User: What is the target?

Advisor: It is an HTH asnC-type domain-containing protein. The site is an exposed beta strand and the helical surface beside it.

User: Here is the target: MLDQTDMDILKELSKNSRLTMKALGEKVHLTGQAVANRVLKLEEEGVIEAYTISIDWRTQKTIQTFMQLYTRSHHHEPLLSFLDRQEEIKNLFKISGEGCYMAEGHFFSHDELDLFLTELTNYANYKLSIAVKRLIHQ
And the starting minibinder: MDEELIIVTFDANDRRLGSAELQLIVEAVEEFAENNGPDDPAALERKLKRLLPDFPVEVVVIR
How do they meet?

Advisor: Every structure and binding effect here comes from computation rather than experiment. The binder's first strand pairs with the target's from Leu128 to Ile136, while its first helix covers target residues including His110, Leu117 and Val132.

User: In the first round, how would E4Y/I25F change the interaction with the target?

Advisor: It is predicted to weaken it greatly, so the start remains the baseline. Binder Glu4 forms a backbone hydrogen bond and a salt bridge with target Arg134 and rests against Ile136; binder Ile25 only grazes target Ile130. The variant has no reliable pose, so crowding by the new rings is just one possibility.

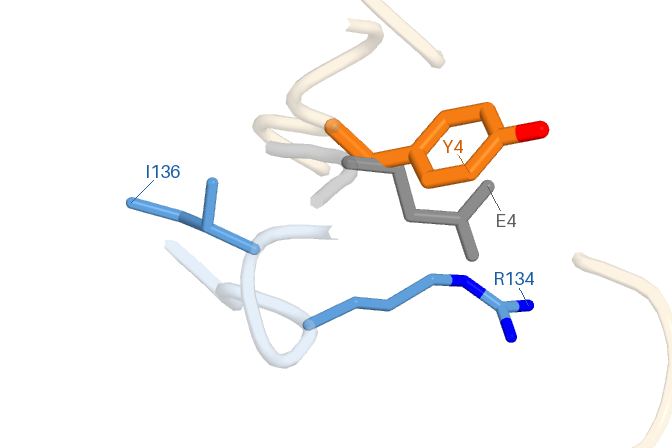
E4Y beside target Arg134 and Ile136, with the old side chain gray, the new one orange and target residues blue. These views use one predicted model apiece and draw its polar contacts as dashes; some don't hold up in repeat predictions, and the text doesn't count them.

User: Would V8M/F32D hurt how this binder sticks to the target?

Advisor: Yes, it's predicted to hurt, and neither change stays. Binder Val8 pairs with target Ile130 through the backbone, and binder Phe32 lies against target Arg134. The new contacts are uncertain. Aspartate might attract arginine, but it lacks the ring's broad packing surface.

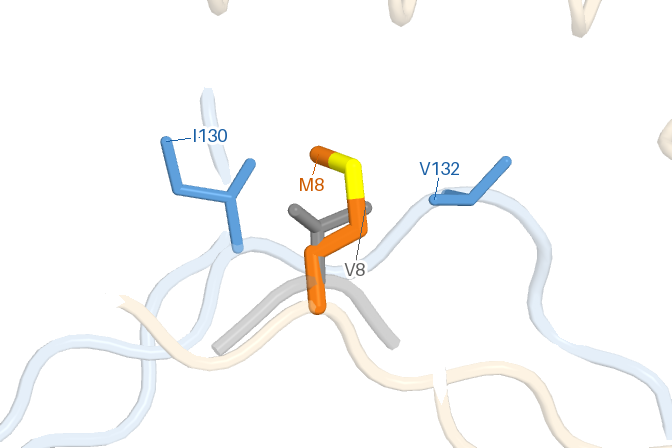
V8M near target Ile130 and Val132.

User: How would binding shift if the binder took on V8M/T9Y?

Advisor: It would probably weaken sharply, so the baseline holds. Next to Val8, binder Thr9 hydrogen-bonds to target Ser129 and touches Lys127. The variant can't be placed reliably. Valine and threonine branch near the backbone and favor strands, so replacing both may loosen the pairing.

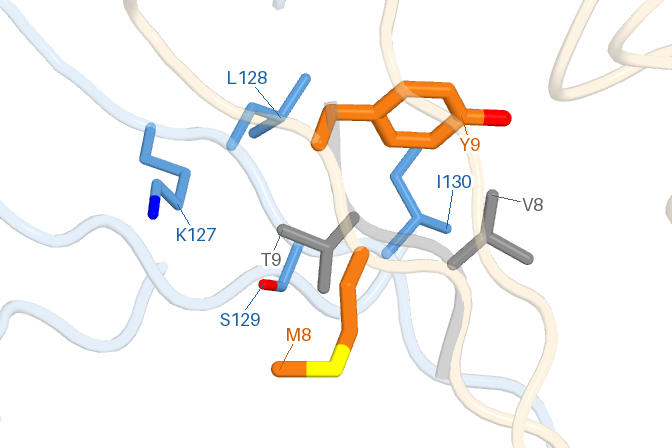
V8M/T9Y laid onto the earlier design's pose, with target Lys127, Leu128, Ser129 and Ile130.

User: What would E4P/E30L do to the interaction?

Advisor: It is expected to weaken it severely, and the pair is dropped. No dependable pose emerges, but proline lacks an amide hydrogen, which could disrupt binder position 4's backbone pairing with target Arg134. Binder Glu30 only brushes target Ile63, though its replacement may contribute too.

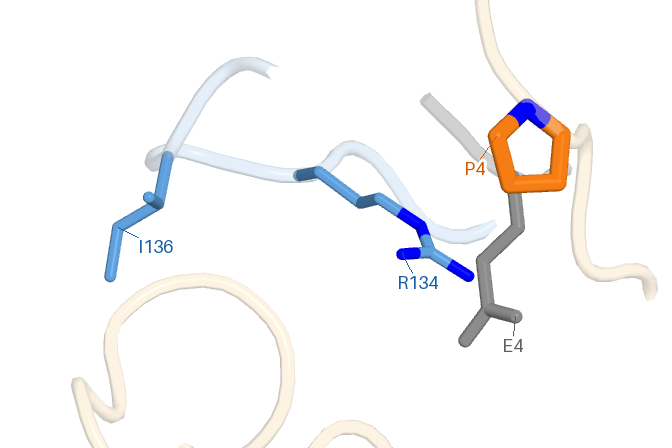
E4P beside target Arg134 and Ile136.

User: Would D2R/S19R hurt binding?

Advisor: No, it's predicted to help, and this becomes the baseline. Binder Arg2 keeps the backbone bond to target Ile136 and adds contact with Gln138. Where binder Ser19 hardly reaches the target helix, Arg19 forms a salt bridge with its Asp111 and lies against Asp114. A long, positive side chain plausibly suits that acidic patch, though either change could supply the gain.

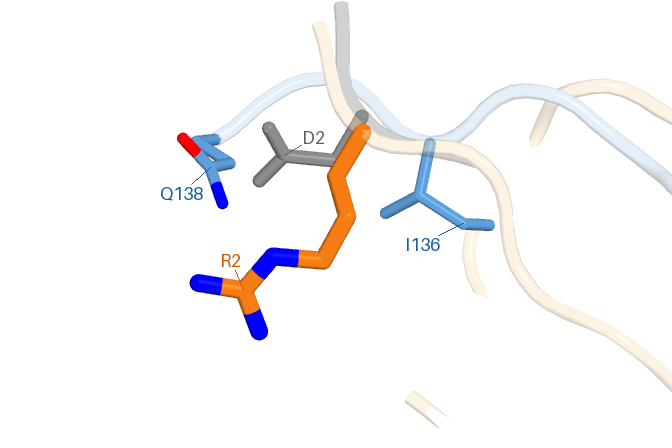
D2R with target Ile136 and Gln138.

User: How would binding shift with I6F/I7A?

Advisor: It is predicted to weaken, so both isoleucines stay. Binder Phe6 retains the contacts with target Val132 and reaches Arg134, while binder Ala7, like Ile7, only skims the target strand. However, binder Met1 loses target Leu135, and binder Arg2 loses target Ile136 and Gln138. The changes may unseat the start of the binder's strand.

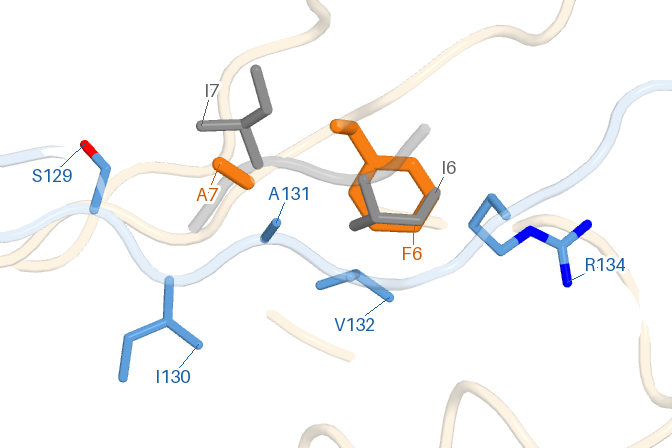
I6F/I7A with target Ser129, Ile130, Ala131, Val132 and Arg134.

User: How would R19S/F32W change the interaction?

Advisor: It would weaken it, by the prediction, leaving the baseline as is. Binder Ser19 still touches target Asp114 but trades the Asp111 salt bridge for a hydrogen bond. Binder Trp32, though larger than phenylalanine, scarcely meets target Arg134. Some packing against target Val132 and His110 also disappears, so both charge and fit may suffer.

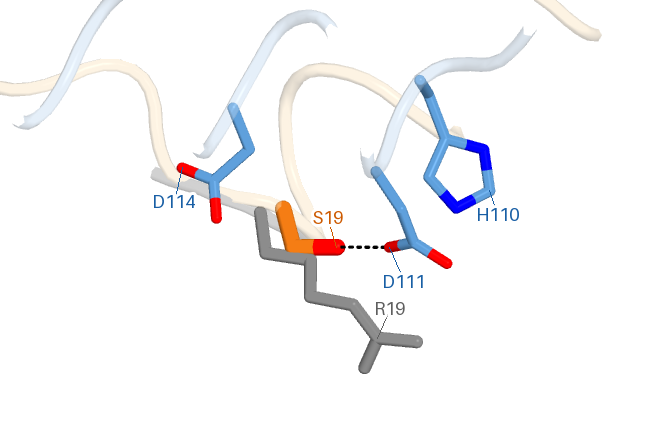
R19S near target His110, Asp111 and Asp114.

User: Would L22F/Q23Y hurt how it sticks?

Advisor: Yes, the predicted loss is large, and neither is kept. Binder Leu22 nestles against target Leu113, Asp114 and Leu117, and binder Gln23 against target His110. Aromatic rings may be too bulky where these helices meet, but there is no trustworthy pose to confirm it.

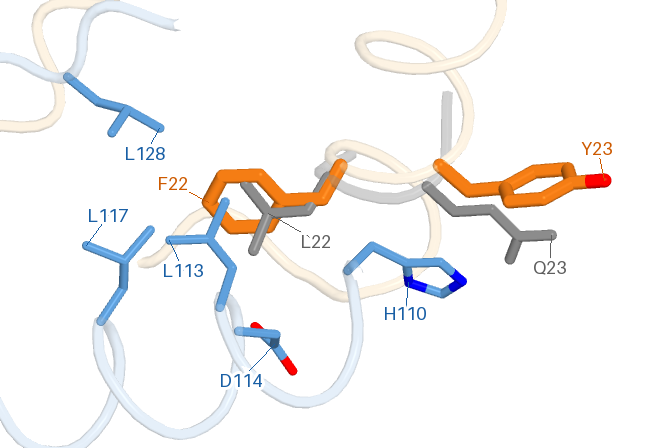
L22F/Q23Y with target His110, Leu113, Asp114, Leu117 and Leu128.

User: How would binding respond to T9Y/R19H?

Advisor: It is expected to fall steeply, so the baseline stands. The variant's placement is uncertain. Histidine, shorter than arginine and mostly neutral, probably can't keep the salt bridge to target Asp111, and tyrosine may forfeit binder Thr9's hydrogen bond to target Ser129.

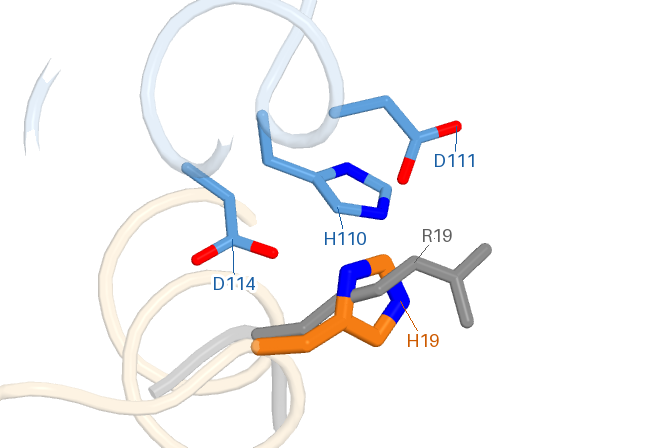
R19H near target His110, Asp111 and Asp114.

User: How would F10R/Q23F alter the interaction?

Advisor: The modelled interaction is far weaker, and both are discarded. Binder Phe10 pairs with the backbone of target Leu128, and binder Gln23 touches target His110. The new contacts are unresolved; a charge near that leucine or a rigid ring against the histidine could be costly.

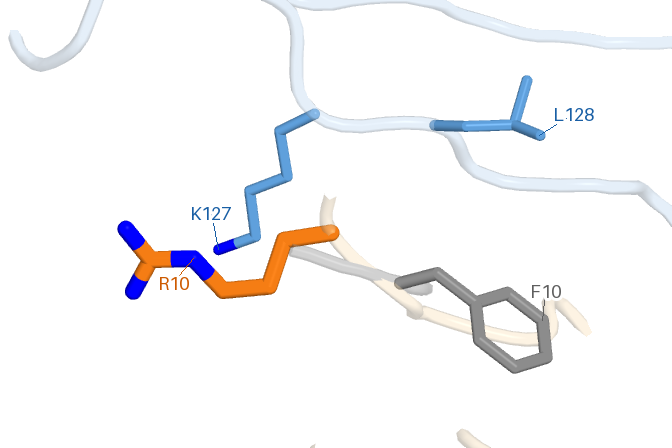
F10R beside target Lys127 and Leu128.

User: Would A12L/F32L hurt binding?

Advisor: Yes, it's predicted to hurt badly, so nothing carries forward. In a binder loop, Ala12 sits against target Tyr126 and bonds to its backbone. Leucine may crowd that spot, while at binder position 32 it offers target Arg134 no flat ring. Without a reliable pose, both ideas remain inferences.

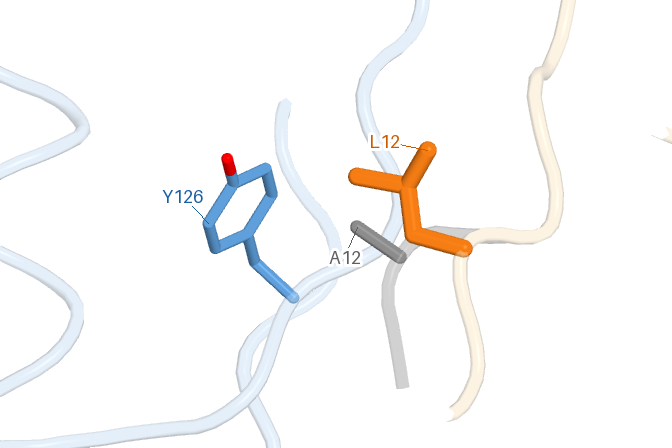
A12L beside target Tyr126.

User: How would binding shift if the binder took on R16P?

Advisor: It is predicted to strengthen, and Pro16 joins the baseline. Binder Arg16, in a loop, forms a salt bridge with target Asp114 and a hydrogen bond with Thr118. Proline gives these up to rest on target Thr121 and Tyr126. Binder Asn13 and Leu17 gain backbone hydrogen bonds to that tyrosine, and binder Ile7 meets target Ala131. Proline's rigidity may hold the loop in a shape that extends the pairing.

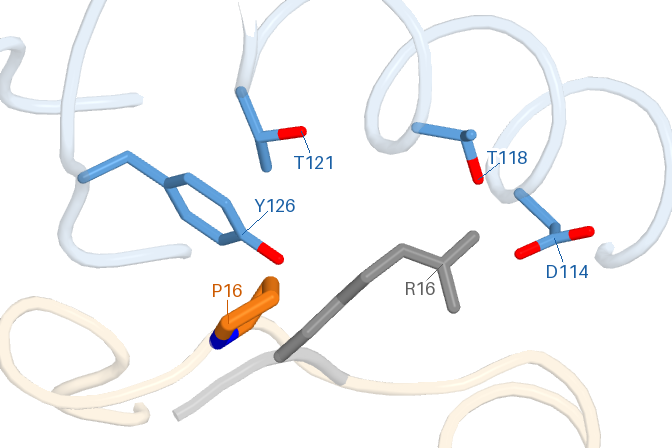
R16P with target Asp114, Thr118, Thr121 and Tyr126.

User: How would N35E/D39A change the interaction?

Advisor: It likely wouldn't change predicted binding, so the baseline stays. Both binder loop residues initially just graze target Arg134. Afterwards, binder Glu35 and Gly37 make backbone hydrogen bonds to it, and Ala39 leans on it. The contacts don't explain why this brings no gain.

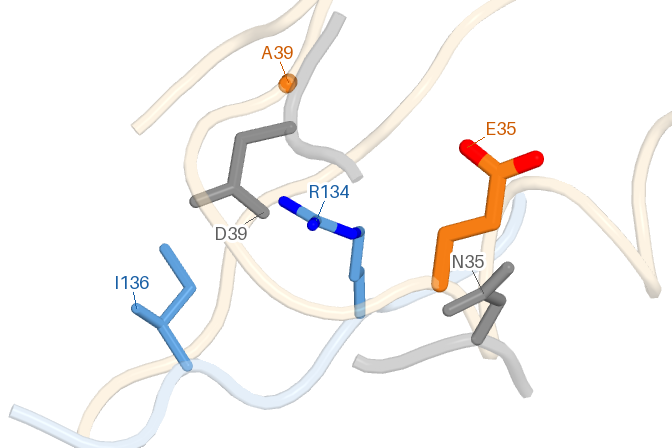
N35E/D39A near target Arg134 and Ile136.

User: Would E4Q/F10V hurt how it sticks?

Advisor: No, it's actually expected to help, and both enter the baseline. Binder Gln4 replaces the salt bridge to target Arg134 with a hydrogen bond, keeping the backbone pairing and Ile136 contact. Binder Val10 still pairs with target Leu128. Binder Thr9 gains packing against target Lys127, while binder Pro16 and Leu17 lose theirs against target Tyr126 and Leu128, respectively. Valine's strand preference may help, but neither change is tested alone.

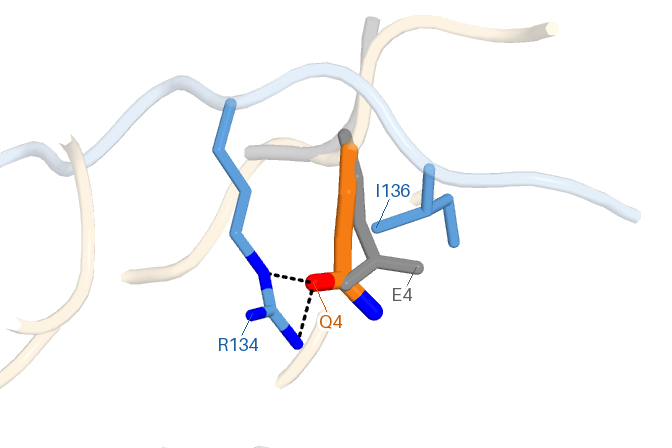
E4Q beside target Arg134 and Ile136.

User: How would binding shift with M1I?

Advisor: Computed binding stays about the same, and Met1 remains. Binder Ile1 keeps methionine's contacts with target Leu135 and His137 but not Ile136. Binder Glu3 gains a salt bridge to target Lys133, while binder Arg2 leaves target Gln138. These differences may cancel.

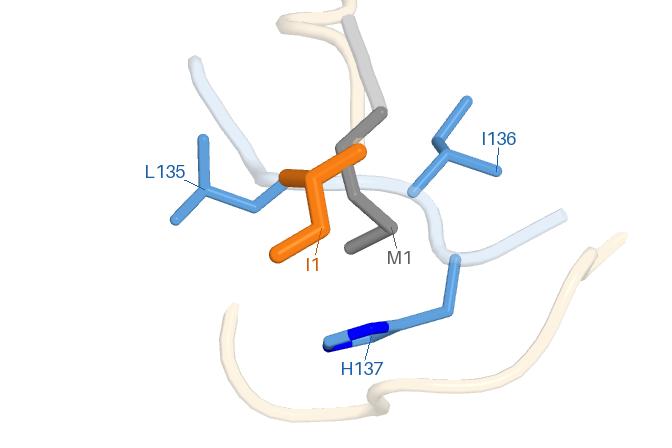
M1I with target Leu135, Ile136 and His137.

User: What would V26A/F32G do to the interaction?

Advisor: It is predicted to weaken it, so neither is adopted. Binder Val26 fits against target Ile63 and His110, whereas Ala26 makes no lasting contact. Binder Gly32 hardly reaches target Arg134. Binder Gln23 and Asp39 also lose contacts, although Ile6 and Leu17 gain some. The smaller residues probably leave gaps, and glycine may destabilize the helix.

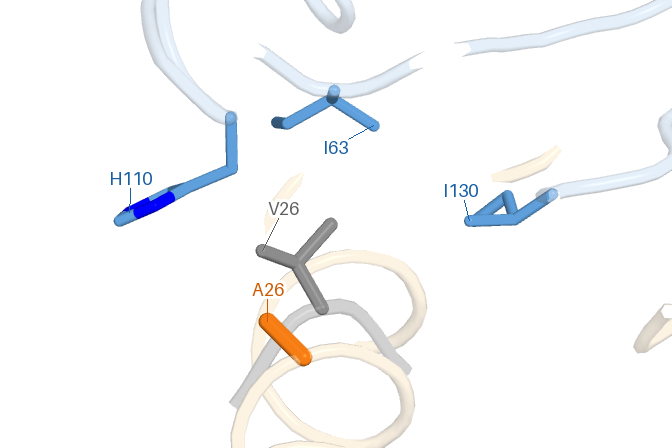
V26A near target Ile63, His110 and Ile130.

User: Which design comes out best overall?

Advisor: The one carrying D2R/E4Q/F10V/R16P/S19R, predicted to bind far better than the start: MREQLIIVTVDANDRPLGRAELQLIVEAVEEFAENNGPDDPAALERKLKRLLPDFPVEVVVIR

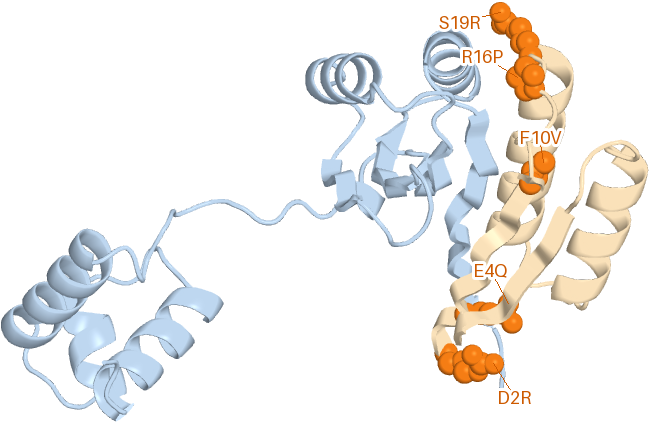
The final complex, with the target pale blue, the binder pale orange and side chains that differ from the start as orange spheres.

User: What does this target want from a binder?

Advisor: The predictions favor a strand whose backbone pairs with target Tyr126 through Ile136, using the binder's even positions from 2 to 12, plus Asn13. Beta-branched side chains suit binder positions 6 to 10, glutamine fits at 4, and small alanine at 12. Proline at loop position 16 is the only gain traced to a single change.

On the binder helix, they favor arginine at 19 facing target Asp111 and Asp114, leucine at 22 against the target helix, glutamine at 23 and valine at 26 by target His110, and phenylalanine at 32 against target Arg134.

They disfavor proline within the strand, added bulk along it or at 12, 22 and 23, arginine at 10, and trimming the helix's packing residues. Those warnings come from paired changes, so individual blame is uncertain.